# Minibinder changes against a Morchella hemerythrin-like protein

The target was a hemerythrin-like domain-containing protein from Morchella.

Target sequence: MSPGADAGEKTEQQQQLPKLTASEFRQYNRLAEHMDQFHNGFRLSWNEIYMACTTNQRPRSMSLRDFIAFALRFSEHLEMHHSIEESYVFPKLARKMPAFRKQDELLAQHRKIHEGLDKYAAYLKECKNGERELVLRELKELMETFGEVLWKHLEDEVVELGAENMRKYWTLADMKNLAF

Starting binder sequence: MSEALEEFLTLSPEEQQEILGSILLFLGIIDDDDDDDPMDIFEKLSDEKKEIVIGYLPIMIDMYKMNR

A model of the two together, with the target as the first chain:
Amino acid sequence: MSPGADAGEKTEQQQQLPKLTASEFRQYNRLAEHMDQFHNGFRLSWNEIYMACTTNQRPRSMSLRDFIAFALRFSEHLEMHHSIEESYVFPKLARKMPAFRKQDELLAQHRKIHEGLDKYAAYLKECKNGERELVLRELKELMETFGEVLWKHLEDEVVELGAENMRKYWTLADMKNLAF
Amino acid sequence: MSEALEEFLTLSPEEQQEILGSILLFLGIIDDDDDDDPMDIFEKLSDEKKEIVIGYLPIMIDMYKMNR
């Protein structure tokens, strides 16, 4: 034993959280996995609409009417999902997790996304009503006002629900009872 | 009866199970190992949780149709 040398090294050593077993990881990660799968639906819809805009060509399977309806459902569904999250999901998580609180980045991202979605939806409603001709380059520009924040948000929320973060705030017993 | 619920009821039992099961998994009400019928679980939920699940029906039906 080296007297004196041990004290300095031991005082610098911060305790790391123990490595999760595979079973513990699955339990802590379950909400992140299912949220990410759900978010893939929005990614698919966004990609379909954005591809039509970048190629300047609607999908062959969709009439103009069908495409506008599809693009409007994207905004309606995303707003509905965020509304449910703000009313039921985030308040429960926010009891222990700062990232889900009103003053934090996730809700700021929702606000920025919804600002862009409002303009996007208004444009498409004018197209639906015959008040405006759909120009895919114009739709592309509207999507680009919120697309980067949306894609970042779809990832950031899942990261916050990830096992290594969830274990900081919840026990495994908590995880079994955590439902919305 | 909401339009989403009416559309859900026109789907096959297998489609209904898949869509409802996906919503229940997403909300954390069941996990991947749960063998119970999603419809039986839904019927036992509180009114508030039923309304949340119903709110996701139009979203999940649309996503399901995109992937078939």

Every structure and outcome below was computed, and none was confirmed by experiment.

## The surface around target F38

The first mutant changed the binder's L to A at position 27, E to Q at 48 and Y to F at 56. L27 had shared a backbone hydrogen bond with target F180, E48 had rested on target Y88, and Y56 had touched target F38, H81 and I84, hydrogen-bonding to H81. It was predicted to bind far worse than the starting design, with no reliable placement to show which change mattered.

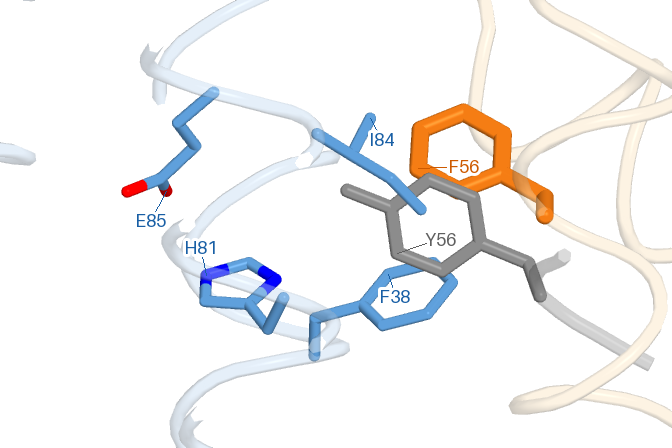
Y to F at position 56 beside target F38, H81 and I84, with the old side chain gray, the new orange and the target blue. Each close-up shows one of several predicted models, with close polar atoms joined by dashes; the discussion ignores those that don't recur across predictions.

The starting design next received F to S at position 26, I to F at 52 and M to Y at 66. F26 had lain against target M35, F38 and H81, I52 against target Y88, and M66 against target L44, S45 and F70. This mutant came out far behind in the prediction and could not be placed reliably. Putting small, polar serine on a hydrophobic patch may have contributed.

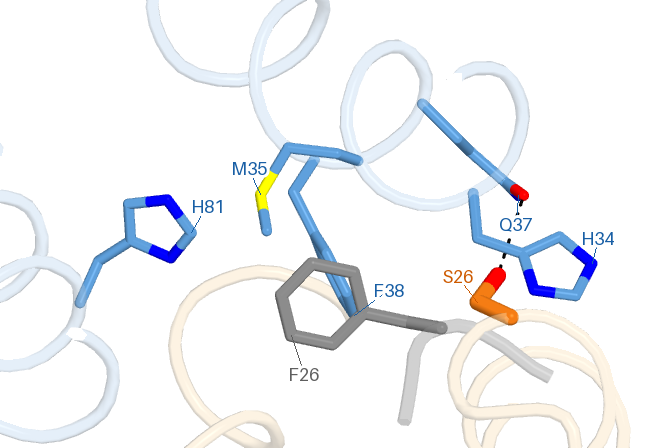
F to S at position 26 near target M35, F38 and H81.

Then came T to A at position 10, L to A at 25 and M to T at 63. T10 had lacked a lasting contact, L25 had touched and hydrogen-bonded to target H34, and M63 had covered target F38, G41 and F42. Predicted binding was about level, so the parent sequence stayed. A25's backbone bonded to target R30, while T63 kept only target G41. Binder I59 now reached target F42, perhaps compensating.

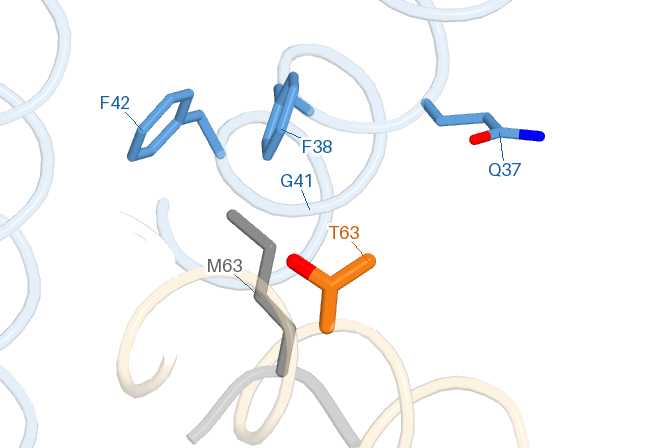
M to T at position 63 near target F38, G41 and F42.

## The patch at target R73 and H77

Another mutant combined Y to L at position 56, D to E at 62 and M to T at 63. Y56 and M63 had both touched target F38, while D62 had leaned on target R73 and H77, forming a salt bridge with R73. It was predicted to bind better and became the parent sequence. L56 kept target F38 and I84 without the H81 hydrogen bond. E62 kept the salt bridge and reached target F70, and binder P58 met target H77. Since T63 had already appeared in a level mutant, the gain probably involved leucine's fit or glutamate's extra reach.

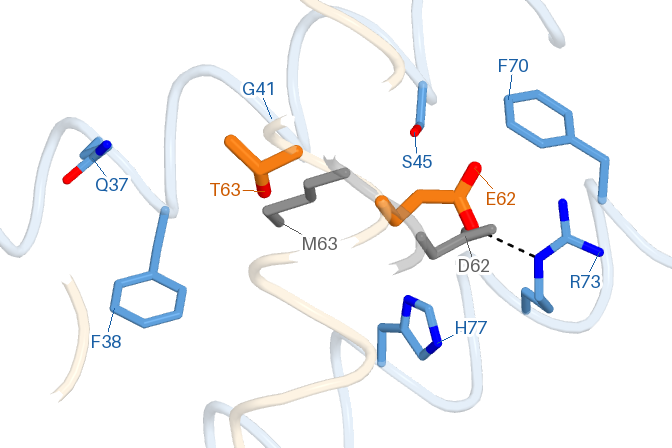
D to E at position 62 and M to T at 63 near target G41, F70, R73 and H77.

This parent sequence was given L to M at position 25, F to L at 26 and E to D at 62. L25 had touched target H34, F26 target H34, M35 and F38, and E62 target F70, R73 and H77. The mutant underperformed in silico. M25 and L26 retained those partners, and D62 held the salt bridge and hydrogen-bonded to target H77 but lost target F70. Shorter side chains at 26 and 62 may have covered less hydrophobic surface.

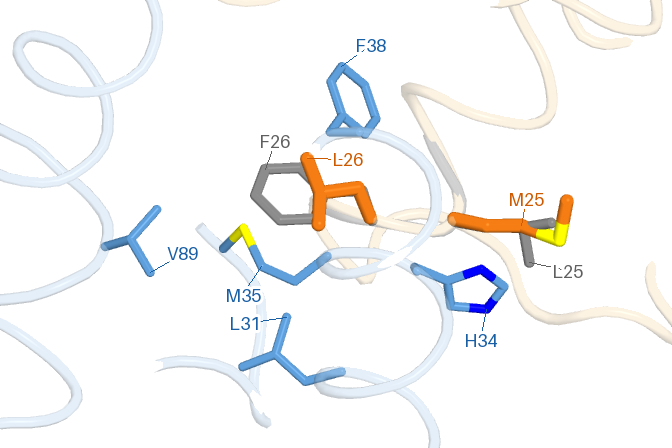
F to L at position 26 and L to M at 25 near target H34, M35 and F38.

## The edge near target Y88 and F180

The next changes were L to R at position 27, E to V at 48 and L to I at 56. The old residues had met target F180, Y88, and F38 with I84, respectively. The mutant was predicted to bind far more weakly, and no dependable complex emerged. Valine and isoleucine branch close to the backbone and favor helices less than the residues they replaced, one possible cost.

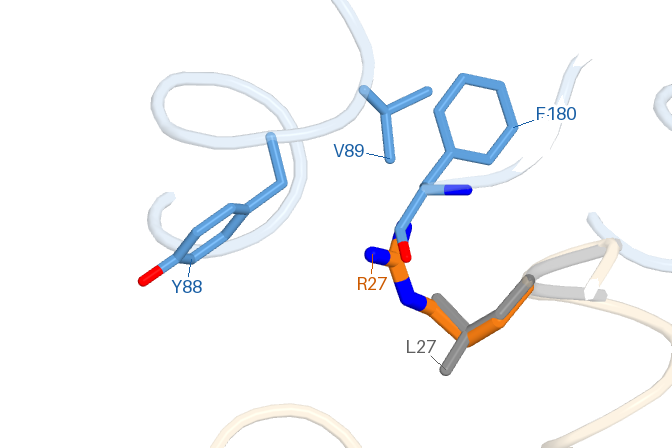
L to R at position 27, overlaid on the earlier pose, near target Y88, V89 and F180.

A further mutant carried E to K at position 48, K to D at 49 and L to V at 57. E48 had touched target Y88, K49 had hydrogen-bonded to the backbone of target F180, and L57 had no regular partner. It came out far behind in the prediction. K48 left target Y88, D49 settled against it, and both the K49 and L27 bonds to target F180 disappeared. Aspartate cannot replace lysine as a hydrogen-bond donor, which plausibly loosened this edge.

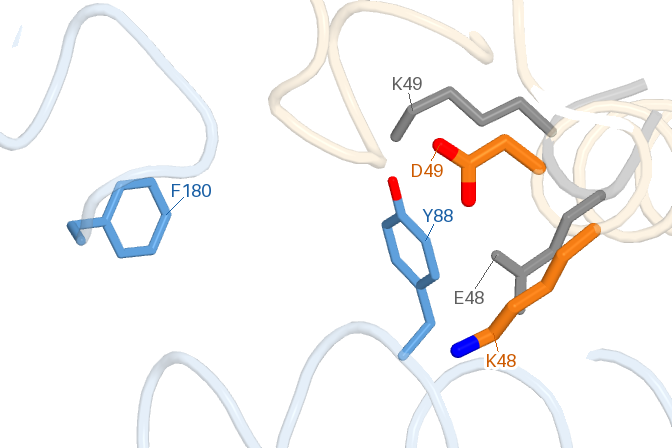
K to D at position 49 and E to K at 48 near target Y88 and F180.

Next were S to L at position 22, F to V at 26 and D to Y at 32. S22 had grazed target Q37 and D32 target R26, while F26 had covered target H34, M35 and F38. Predicted binding was far worse, without a trustworthy pose. Once again, losing the aromatic ring at 26 was a possible cause.

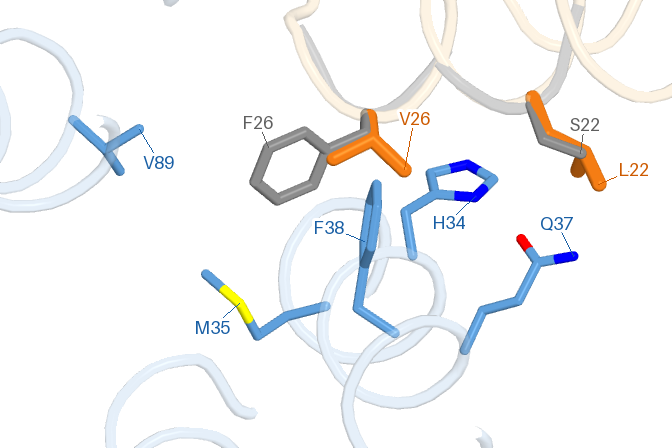
F to V at position 26 and S to L at 22, overlaid on the earlier pose, near target H34, M35, Q37 and F38.

## Along binder helix 4 and its neighbors

The following mutant had E to K at position 6, M to L at 66 and N to Q at 67. E6 had no regular partner, M66 had touched target L44 and F70, and N67 had brushed target L44. It outperformed the parent sequence in silico and replaced it. L66 touched target S45 as well as L44 and F70, Q67 skimmed target N40 and L44, and K6 stayed uninvolved. Leucine, less flexible than methionine, may have suited this hydrophobic spot, though no mutant tested it alone.

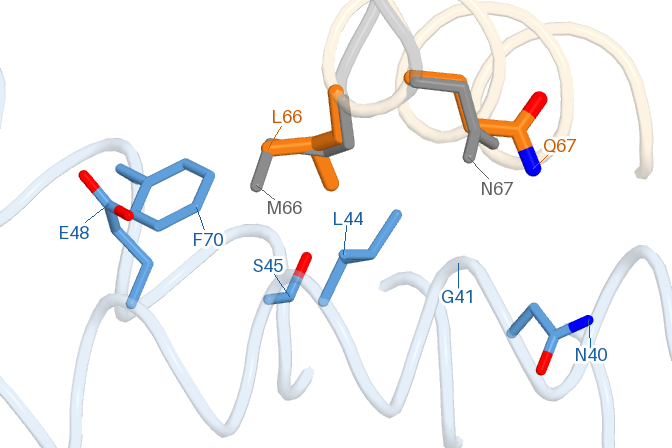
M to L at position 66 and N to Q at 67 near target N40, L44, S45 and F70.

The new parent sequence received E to W at position 48, I to W at 52 and L to V at 56. E48 and I52 had rested on target Y88, and L56 on target F38 and I84. This mutant was predicted to bind more weakly. W48 touched target Y88 and K92, and W52 spread over target M35, I84, E85 and V89. However, V56 lost target I84, binder I59 lost target F38 and H77, and the L27 backbone bond vanished. The bulky rings may have displaced existing contacts.

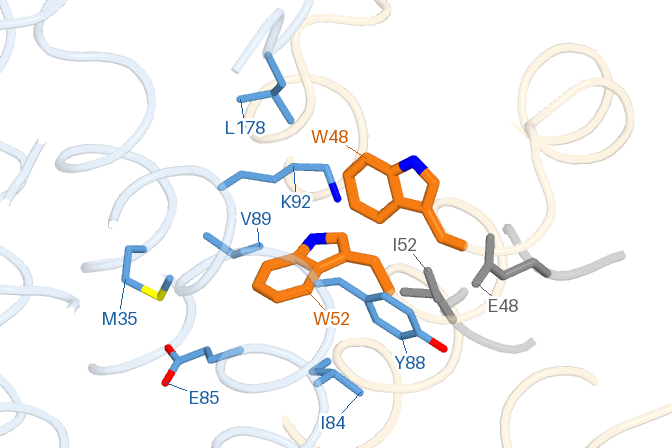
I to W at position 52 and E to W at 48 near target M35, I84, Y88 and K92.

Then came E to L at position 48, M to F at 60 and E to L at 62. E48 had touched target Y88, M60 target Q37 and F38, and E62 target F70, R73 and H77. The mutant underperformed severely in silico, yielding no credible pose. Leucine could not form the salt bridge to target R73, a likely cost.

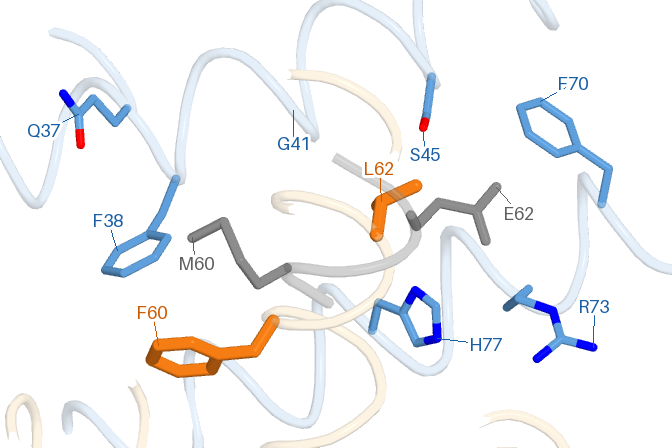
E to L at position 62 and M to F at 60 near target Q37, F38, R73 and H77.

## Binder helix 2 and the surrounding contacts

Another mutant combined E to Q at position 7, G to R at 21 and I to V at 23. Of the old residues, only I23 had even grazed the target, at F38. The prediction showed essentially no difference, and the parent sequence stayed. V23 still brushed target F38 and the others found no partner, suggesting peripheral positions.

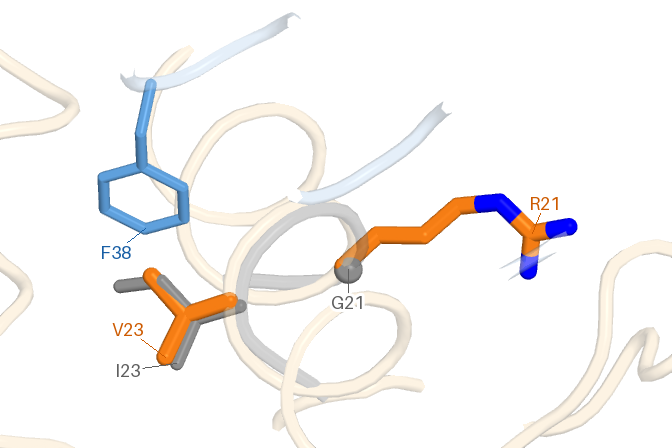
I to V at position 23 and G to R at 21, with target F38.

The next set was L to Y at position 25, G to Y at 28 and L to S at 66. L25 had touched target H34, G28 had skimmed target R30, L178 and A179, and L66 had covered target L44, S45 and F70. It was predicted to bind far worse. Both tyrosines gained contacts, Y28 reaching target L31, M175 and F180 among others, but S66 only brushed target L44. Binder K49 also lost target F180, and E62 lost target F70. The weakened hydrophobic contacts near 66 may have outweighed the additions.

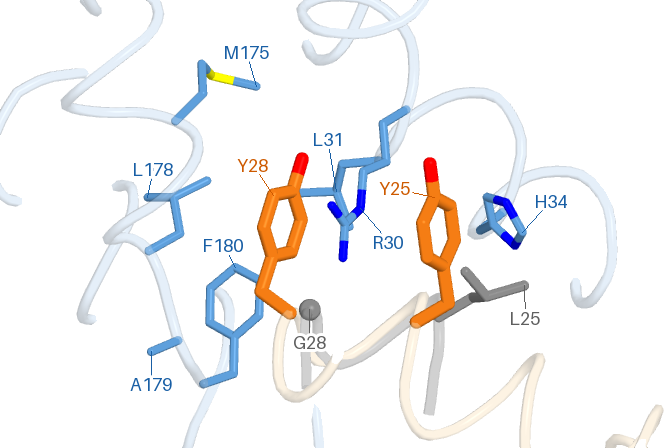
G to Y at position 28 and L to Y at 25 near target R30, H34, L178 and F180.

A further mutant had L to V at position 27, E to D at 48 and L to K at 56. These positions had met target F180, Y88, and F38 with I84, respectively. It came out far behind in the prediction, with no reliable placement. A charged lysine against those hydrophobic side chains was one plausible penalty.

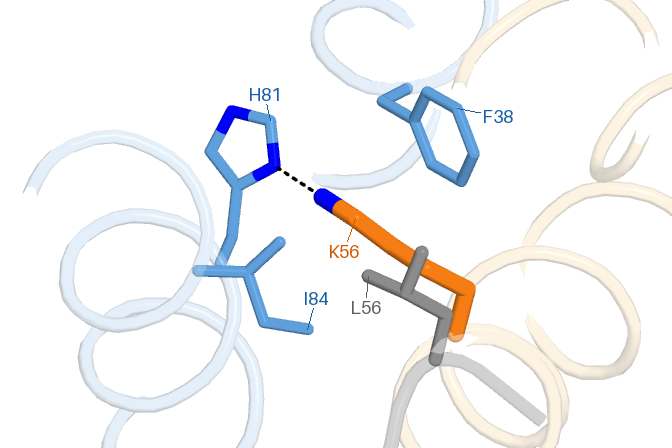
L to K at position 56 near target F38, H81 and I84.

Next came L to A at position 25, D to N at 34 and K to S at 44. Among these, only L25 had a lasting partner, target H34. The mutant was predicted to bind about as well and was not carried forward. A25 still touched target H34, and the other two remained uninvolved, so leucine's bulk seemed dispensable here.

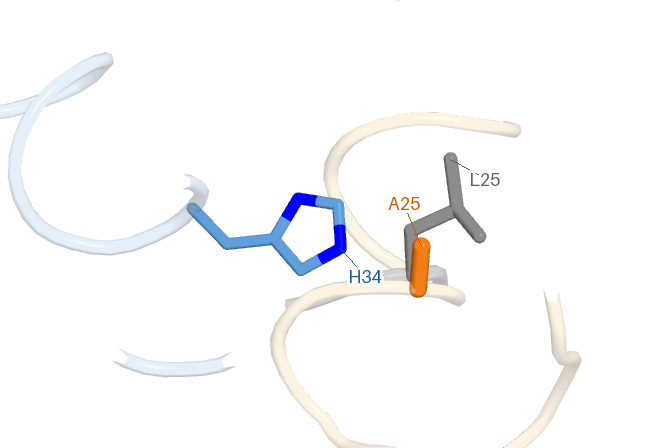
L to A at position 25 beside target H34.

Another mutant made the changes S to T at position 22, L to Y at 56 and T to E at 63. S22 had brushed target Q37, L56 had touched target F38 and I84, and T63 target G41. It was predicted to bind worse. T22 reached target H34 and the other two kept their partners, but binder I59 lost target F38 and M80, and M60 lost target Q37. Larger residues at 56 and 63 may have disturbed the packing between them.

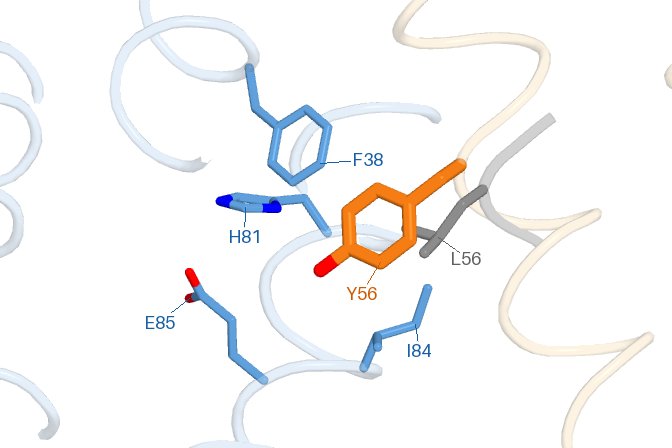
L to Y at position 56 near target F38, H81 and I84.

## The whole interface

The best design carried K6, L56, E62, T63, L66 and Q67 as its changes. It was predicted to bind far better than the starting design, with a confidently modelled interface.

Final binder sequence: MSEALKEFLTLSPEEQQEILGSILLFLGIIDDDDDDDPMDIFEKLSDEKKEIVIGLLPIMIETYKLQR

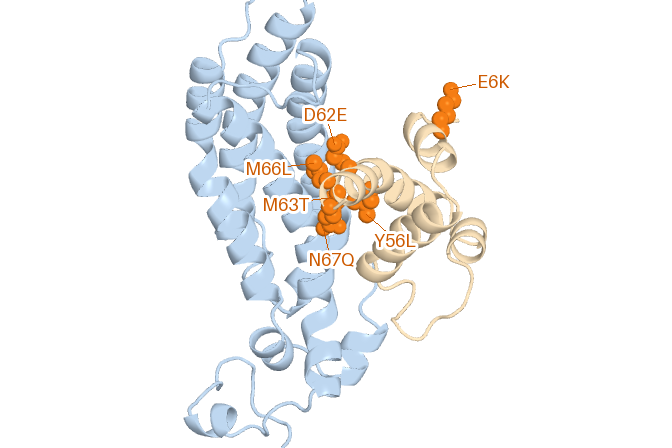
The final complex, with the target pale blue, the binder pale orange and the changed side chains as orange spheres.

The predictions favored a hydrophobic core of binder F26, L56, I59 and M60 around target F38, with an aromatic ring at 26 and a medium-sized leucine at 56. Further along, they favored glutamate at 62 for target R73 and F70, a compact threonine at 63 over target G41, and leucine at 66 against target L44 and F70. At the other edge, they favored keeping binder E48 and I52 on target Y88, and the hydrogen bonds from L27 and K49 to target F180. Position 25 tolerated alanine.

Because changes came in groups, these preferences remained inferences. The predictions disfavored mutants with small residues at 26, serine at 66, charge at 56, an uncharged residue at 62 or any replacement tried for E48, along with those whose added bulk came at the expense of existing contacts.